Side-chain replacements in a nanobody against a DUF6878 protein

The target was a DUF6878 domain-containing protein from Rhodobacterales.

Target sequence: MTNPQIDYAALAAEWRAERETSLKASREALVAQLRTLGISEVTAEYEGYGDSGNVEDVTVQPVEVKLPEALATEVGDFAWSLAYHHHPGFENNEGGYGTLTWDIAADSITLDHADRFVDCSHSYDEGL

Starting nanobody, numbered sequentially along the chain: QVQLVESVGGLVQPGDSLRLSCAASGPDFDRYSFAWFRQVPGKEREFVSHIGRRLTTQYADSVEGRFTISRDSAKRTVYLQMNTLAPEDTAAYYCAAKSRFASYVGDLEIYESWGQGTLVTVSS

Predicted complex (target, then binder):
């Protein structure tokens, strides 16, 4: 008589794959809409701290193109979700921040991401 | 409530360079993004450049490749380096600051604070 063993590594891999599929679908839908508007590049700045965070700005090239607010929100949500997928929990504790750059013509994305951390300075005094 | 003060502009010749600075006083410099706008008398203010909190930059087509925006948190200052100046760059230049989310950085209404402006004249 044997008890089934739950393979948590396999479950985690399945969930990661499901997130990747969802992100890919969102990316395809967004790229189509952005191309319809004649946008060649999207930049999103983000920051997380204290278990919270937001996208600070969504900007585009050409700079004069005005994104509908709903689309700008969707792009921001995608940028956050992609950053979180690659850096899970980056918003916790000291947090992290970064920039998503998206070449819309090539459908190529770069994340320039930074995690914050606390370091200690040590000193020692003798002969007092 | 950041307060902004631009450096003195100048009179220069075509092809010259000029660097403007914008001193920001008040708390939380790092929570603001900044922009430069310019205005020719009788026309609307037009977008020149923007720099985000994460140092991403945007430029109007008319200045891209010639102008460079930068910021220095230690000095609480924003800069506009203007190279290869031409008579069409003659304008009053304004720095502006915002803390709100923007999907269009050239929208004048999203900027919370403005400098008084500084005149740059490029002789013909």
């Amino acid at each position: 008589m044997t008890n089934p063993q739950i393979d948590y590594a396999a479950l985690a891999a399945e969930w990661r794959a499901e997130r990747e599929t969802s992100l890919k679908a969102s990316r395809e839908a967004l790229v189509a809409q952005l191309r319809t508007l004649g946008i060649s590049e999207v930049t999103a700045e983000y920051e997380g701290y204290g278990d919270s965070g937001n996208v600070e700005d969504v900007t585009v090239q050409p700079v004069e193109v005005k994104l509908p607010e709903a689309l700008a929100t969707e792009v921001g949500d995608f940028a956050w979700s992609l950053a979180y997928h690659h850096h899970p929990g980056f918003e916790n504790n000291e947090g992290g921040y970064g920039t998503l750059t998206w070449d819309i013509a090539a459908d190529s994305i770069t994340l320039d991401h930074a995690d914050r951390f606390v370091d200690c300075s040590h000193s020692y005094d003798e002969g007092l | 409530q950041v307060q902004l003060v631009e450096s003195v502009g100048g009179l220069v010749q075509p092809g010259d360079s000029l660097r403007l600075s914008c001193a920001a006083s008040g708390p939380d410099f790092d929570r603001y993004s900044f922009a430069w706008f310019r205005q020719v008398p009788g026309k609307e203010r037009e977008f020149v450049s923007h720099i985000g909190r994460r140092l991403t930059t945007q430029y109007a087509d008319s200045v891209e490749g010639r102008f460079t925006i930068s910021r220095d948190s230690a000095k609480r200052t924003v800069y506009l380096q203007m190279n290869t100046l031409a008579p069409e760059d003659t304008a009053a230049y304004y720095c502006a600051a915002k803390s709100r989310f923007a999907s269009y950085v050239g929208d004048l209404e999203i900027y919370e604070s403005w400098g008084q402006g500084t005149l740059v004249t490029v002789s013909s």

All structures and binding effects here were computed rather than measured, and may be mistaken.

The first design changed phenylalanine 101 to tyrosine in CDR3, and its predicted binding was judged better than that of the starting nanobody. Phe101 had rested against target Glu56, Asp57 and Val58. Tyr101 kept the last two, and binder Arg54 gained a contact with target Thr99. A hydroxyl may suit this acidic neighborhood, but no new hydrogen bond appeared, so the contacts did not clearly explain the gain. This design became the template, the best so far and the basis for further replacements.

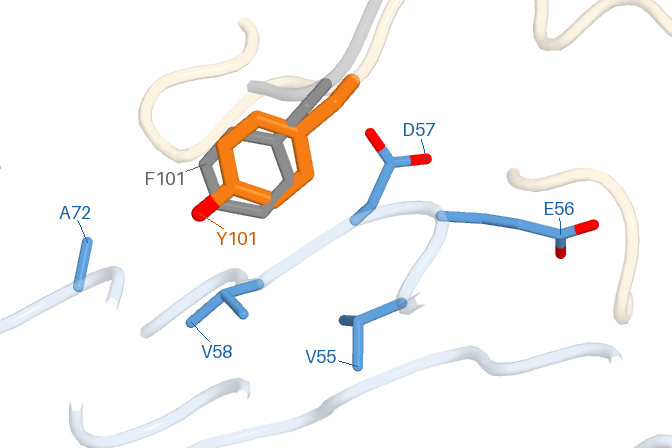
Phenylalanine 101 (old side chain, gray) to tyrosine (new side chain, orange), with target Glu56, Asp57 and Val58 in blue. Throughout, dashed lines are the polar contacts of just the one model drawn; the text follows the consensus of the predictions, so the two can differ.

The design changing serine 103 to tyrosine in CDR3, modelled with the target, appeared to be a weaker binder than the template. Ser103 had only grazed target Val58 and Ala72, whereas the ring packed against both. However, binder Tyr101 left target Asp57 and Val58 for Asn54, and binder Arg53 stopped packing against target Glu56. The added bulk probably cost its neighbors more than it contributed. Ser103 stayed.

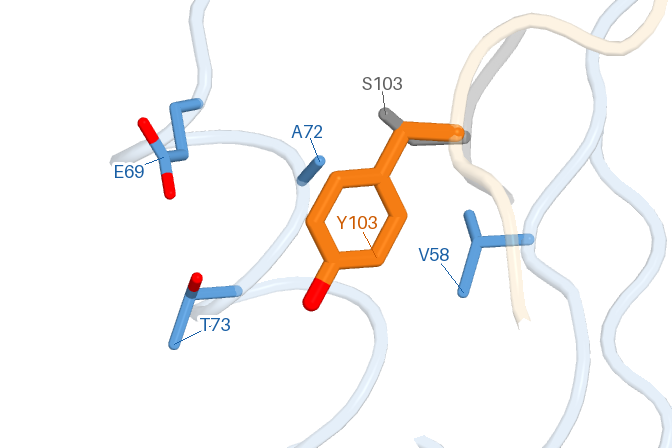
Serine 103 to tyrosine, beside target Val58, Glu69 and Ala72.

Glutamine 58 to asparagine, in CDR2, was predicted to be favorable for binding. Gln58 had packed against target Thr59 and hydrogen-bonded to it. Asn58 did both and also touched target Val63, although binder Arg54 and Thr56 lost contact with target Thr99. The same amide on a shorter stem seemed to fit this spot more closely. Asn58 entered the template.

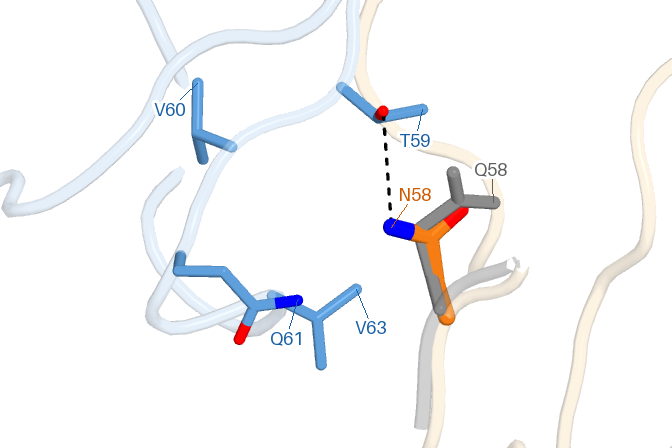
Glutamine 58 to asparagine, with target Thr59, Gln61 and Val63.

Serine 103 to tyrosine was then made on the template carrying Asn58, and expected affinity fell sharply. The ring again turned light contact with target Val58 and Ala72 into real packing. Binder Arg53, though, lost both its packing against target Glu56 and its hydrogen bond to that residue's backbone, while binder Tyr101 traded target Val55 for Glu56. Disturbance along this target strand was a likely cause, and the replacement was dropped.

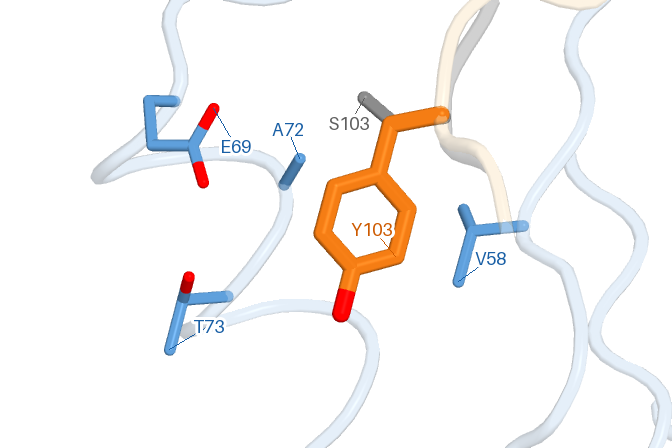
Serine 103 to tyrosine, near target Val58, Ala72 and Thr73.

The next design combined glycine 52 to lysine, arginine 54 to lysine and tyrosine 59 to phenylalanine, all in CDR2. Computed against the template, the outcome was strongly negative for binding. Gly52 and Tyr59 had made only glancing contact with target Glu45 and Val63, respectively. Arg54 had formed salt bridges with target Glu47 and Glu56, made a backbone hydrogen bond to Glu45 and lain against Tyr97. The variant could not be placed reliably on the target, so its contacts were unknown. Crowding at the former glycine and loss of arginine's broad charged group were both plausible, but no single replacement could be blamed. None was kept.

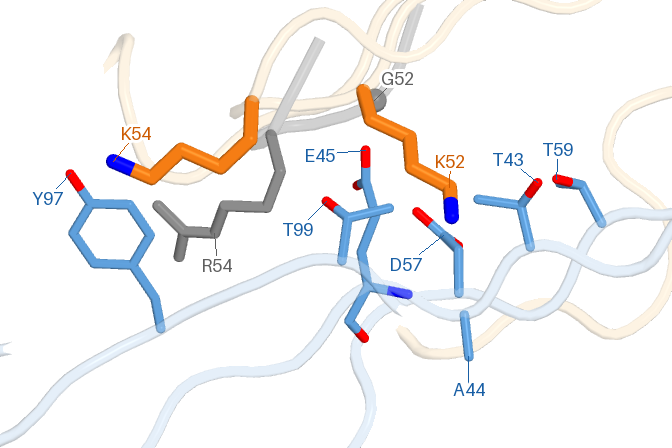
Arginine 54 to lysine and glycine 52 to lysine, laid onto the earlier design's pose near target Glu45, Asp57 and Tyr97.

A design changing lysine 98 to tyrosine in CDR3 was compared with the template, and its predicted binding was better. The lysine's salt bridge with target Asp57 gave way to a hydrogen bond and packing with the same residue. Asp57 also gained a hydrogen bond from binder Ser33 and lost contact with binder Tyr101. The backbone of binder Ala102 exchanged its bond to Asp57 for one to the backbone of target Glu56, and binder Asn58 moved its hydrogen bond from target Thr59 to Gln61. Together these adjustments apparently outweighed the lost charge pair. Tyr98 was carried forward.

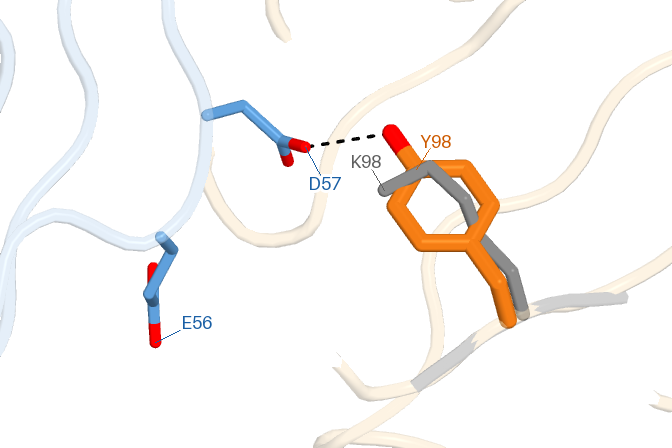
Lysine 98 to tyrosine, with target Glu56 and Asp57.

Modelled on the template carrying Tyr98, serine 103 to tyrosine seemed to make no difference to binding. Where the serine had brushed target Val58 and Ala72, the ring now lay against Leu67, Glu69 and Ala72. No contacts were lost elsewhere. Binder Asn58 regained its bond to target Thr59, and binder Tyr101 touched target Glu56 and bonded to the backbone of Ala72. The ring appeared to have found room away from Val58, although the extra contacts brought no predicted gain. The template was unchanged.

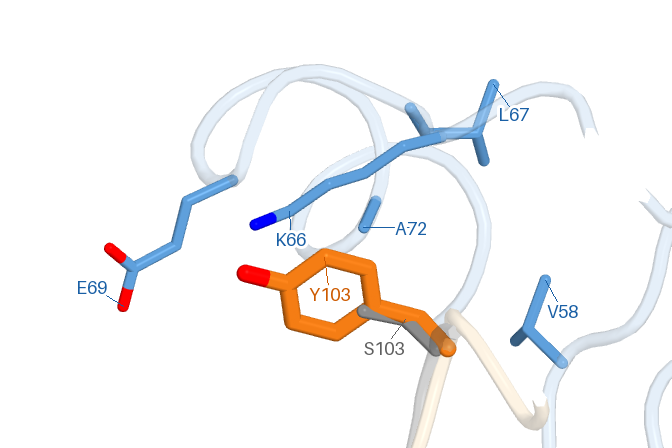
Serine 103 to tyrosine, with target Leu67, Glu69 and Ala72.

Tyrosine 104 to asparagine, in CDR3, was computed to be unfavorable for binding. Tyr104 had lain along target Glu64 and Lys66. Asn104 touched Lys66 and Leu67 and bonded to the Leu67 backbone. Binder Val105 reached target Thr59 and binder Asp107 formed a salt bridge with target Lys66, while binder Asn58 lost target Val63. The new contacts seemingly did not make up for a broad ring covering this target loop, and Tyr104 remained.

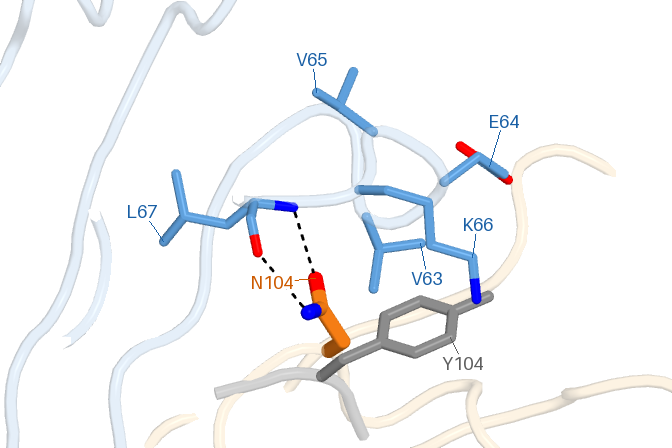
Tyrosine 104 to asparagine, beside target Glu64, Lys66 and Leu67.

Leucine 55 to glutamate in CDR2 was combined with tyrosine 98 to arginine and arginine 100 to lysine in CDR3. As a result, predicted affinity decreased greatly. Position 55 lost its backbone hydrogen bond to target Glu45, Arg98 formed a salt bridge with target Asp57 in place of the tyrosine's contacts, and Lys100 lost the arginine's faint touch on target Glu56. Binder Ala102 also lost its backbone pairing with target Glu56 and Val58, and binder Asn58 its bond to target Gln61. Repulsion between the new glutamate and Glu45 may have contributed, as may removal of the ring, but the effects could not be separated. All three were discarded.

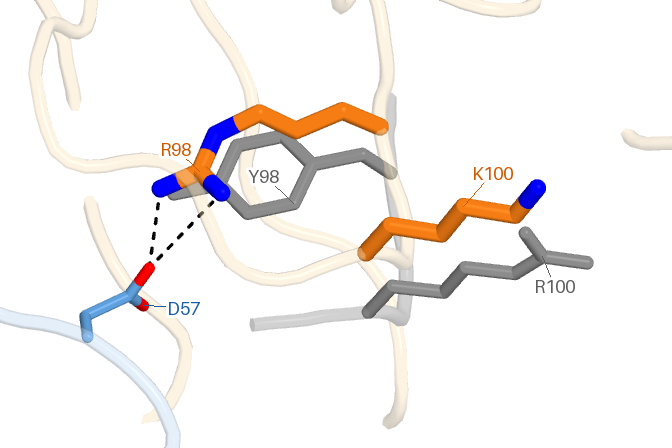
Tyrosine 98 to arginine and arginine 100 to lysine, with target Asp57.

The design returning tyrosine 101 to phenylalanine looked, in the modelled complex, no different from the template as a binder. Both rings packed against target Val55 and Val58, and phenylalanine added Asp57. The hydroxyl therefore seemed dispensable in this background, despite its earlier advantage. The template kept Tyr101.

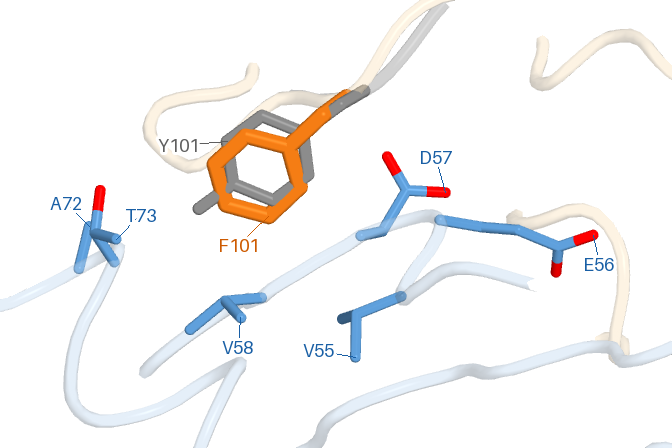
Tyrosine 101 to phenylalanine, among target Val55, Asp57 and Val58.

Tyrosine 98 to threonine was predicted to be highly unfavorable for binding. No dependable arrangement of the complex emerged, leaving no new contacts to inspect. Threonine retained a hydroxyl but was probably too short to reach target Asp57, as both tyrosine and lysine had done. Tyr98 stayed.

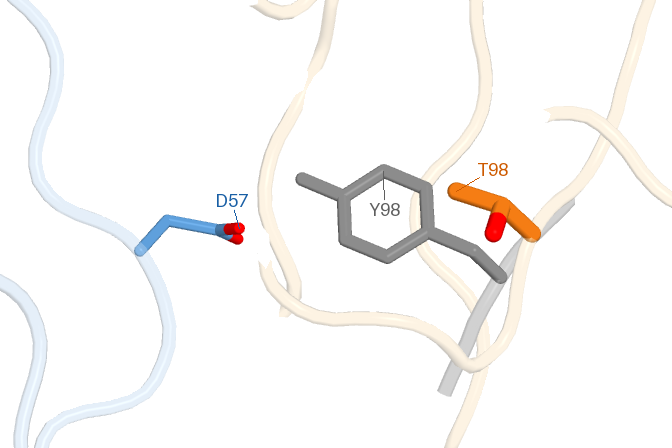
Tyrosine 98 to threonine, near target Asp57.

Another design joined three CDR3 replacements: tyrosine 101 to phenylalanine, serine 103 to tyrosine and glycine 106 to leucine. With these, expected affinity increased. Phe101 held target Val55 and Val58 and added Asp57, while Tyr103 settled against target Leu67, Glu69 and Ala72. Gly106 had had no lasting contact, but Leu106 packed against target Val63 and Glu64, and binder Tyr104 gained target Val65. The first two replacements had each been neutral on this template, which pointed to leucine's added nonpolar surface or to cooperation among the three, but Leu106 was not tested alone. All three entered the template.

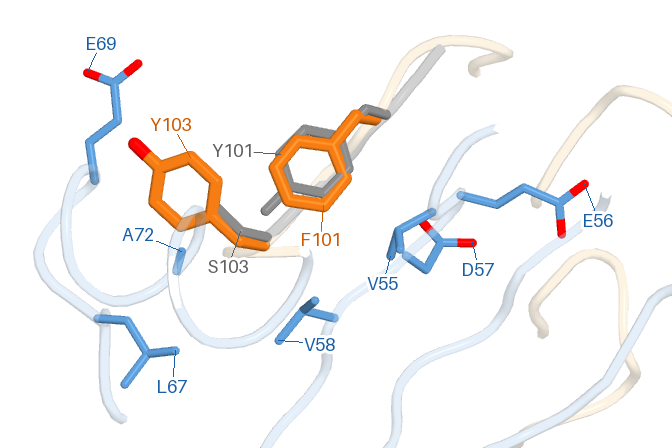
Tyrosine 101 to phenylalanine and serine 103 to tyrosine, with target Val55, Val58, Leu67 and Ala72.

Threonine 56 to asparagine, in CDR2, was computed against this template, and the outcome was flat for binding. Both residues packed against target Thr43 and Glu45 and bonded to Glu45 through the backbone. The side-chain hydrogen bond moved from Glu45 to target Thr59, apparently an even exchange between small polar residues. Thr56 was retained.

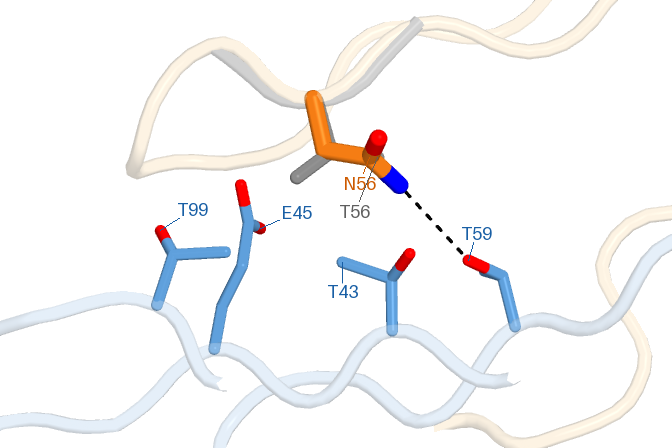
Threonine 56 to asparagine, with target Thr43, Glu45 and Thr59.

When tyrosine 104 to histidine was set against the template, its predicted binding was judged equivalent. Tyr104 had contacted target Val65 and Lys66, and His104 kept only Lys66. Alongside the earlier asparagine result, this suggested that a flat ring mattered more here than which ring it was. The replacement was not adopted.

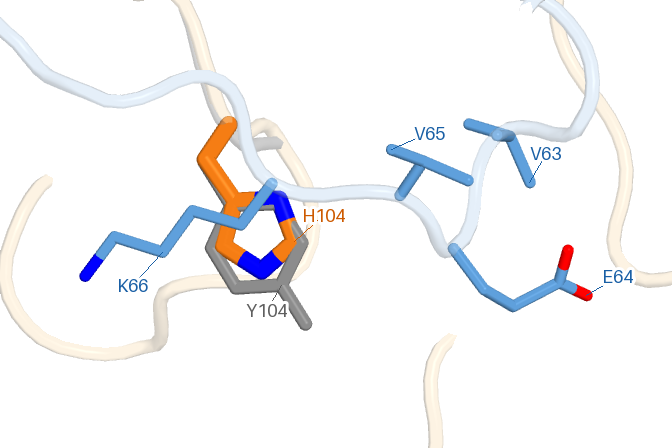
Tyrosine 104 to histidine, beside target Val65 and Lys66.

The design changing arginine 53 to tyrosine in CDR2 was modelled as a weaker binder. Tyr53 kept the backbone bond to target Glu45 and packed against Glu45, Glu47 and Glu56, but lacked arginine's salt bridge with target Asp57 and its bond to the Glu56 backbone. Neighboring binder Arg54 also lost its salt bridges with target Glu47 and Glu56. Ring packing seemed a poor substitute for charge pairing in this acidic cluster, and Arg53 stayed.

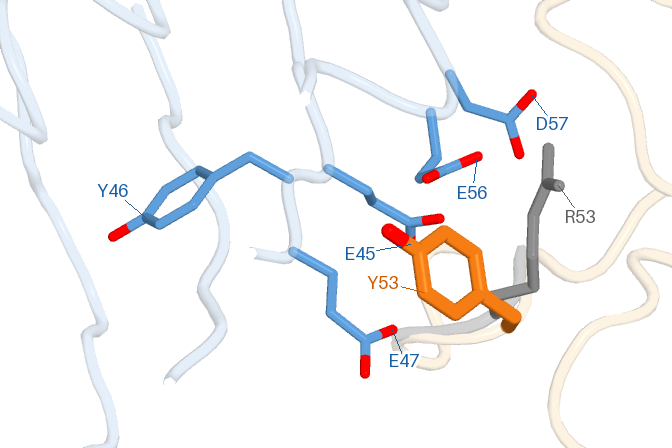
Arginine 53 to tyrosine, among target Glu45, Glu47, Glu56 and Asp57.

Tyrosine 103 to arginine, in CDR3, was unfavorable for predicted binding. Tyr103 had spanned target Leu67, Glu69 and Ala72, whereas Arg103 touched only Ala72 and made no salt bridge with Glu69. This partly nonpolar patch appeared to suit a rigid ring better than a flexible charged chain. Tyr103 was kept.

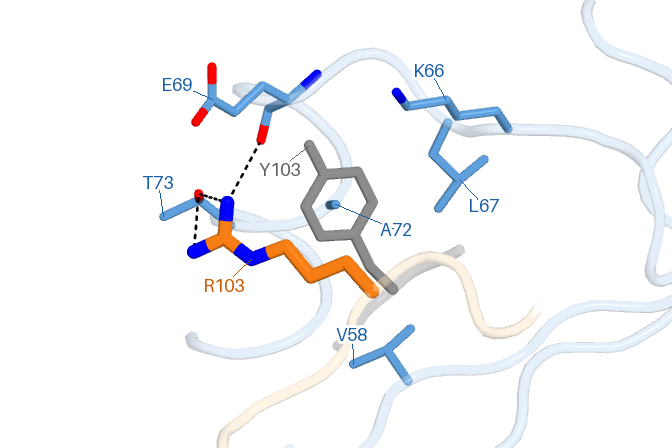
Tyrosine 103 to arginine, with target Leu67, Glu69 and Ala72.

The best design overall carried glutamine 58 to asparagine, lysine 98 to tyrosine, serine 103 to tyrosine and glycine 106 to leucine, with position 101 back at its original phenylalanine. It was predicted to bind far better than the starting nanobody, and its interface was modelled with confidence.

Final sequence: QVQLVESVGGLVQPGDSLRLSCAASGPDFDRYSFAWFRQVPGKEREFVSHIGRRLTTNYADSVEGRFTISRDSAKRTVYLQMNTLAPEDTAAYYCAAYSRFAYYVLDLEIYESWGQGTLVTVSS

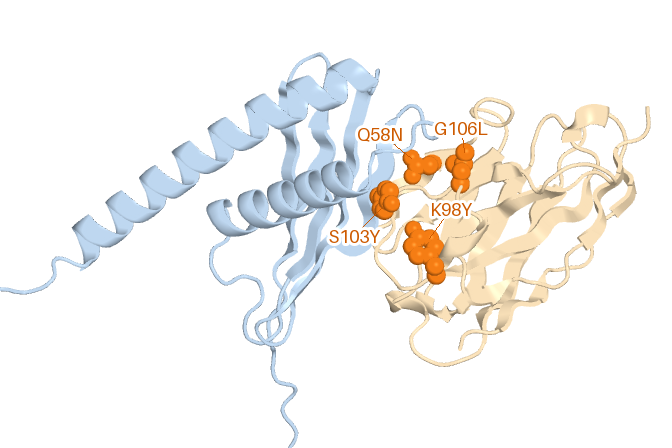
The whole final complex, with the target in pale blue, the binder in pale orange and side chains that differ from the start as orange spheres.

In CDR2, the predictions favored arginines at 53 and 54 facing target Glu47, Glu56 and Asp57, with the backbone of binder residues 53 to 56 holding target Glu45. Small polar residues suited the rest of that stretch: threonine or asparagine at 56, and asparagine at 58. In CDR3 they favored tyrosine at 98 to reach target Asp57, an aromatic ring at 101 over target Val58, and the Ala102 backbone paired with the target strand. Tyrosine at 103, a ring at 104 and leucine at 106 together covered the target surface from Val63 to Ala72.

The predictions argued against trading the charge at binder position 53 for a ring, putting a short side chain at 98, or giving up the rings at 103 and 104. The combinations containing lysines at 52 and 54 or glutamate at 55 also fared badly. Bulk at 103 depended on its surroundings: tyrosine was tolerated only once Tyr98 was present, when it could pack without pulling other binder residues off the target strand.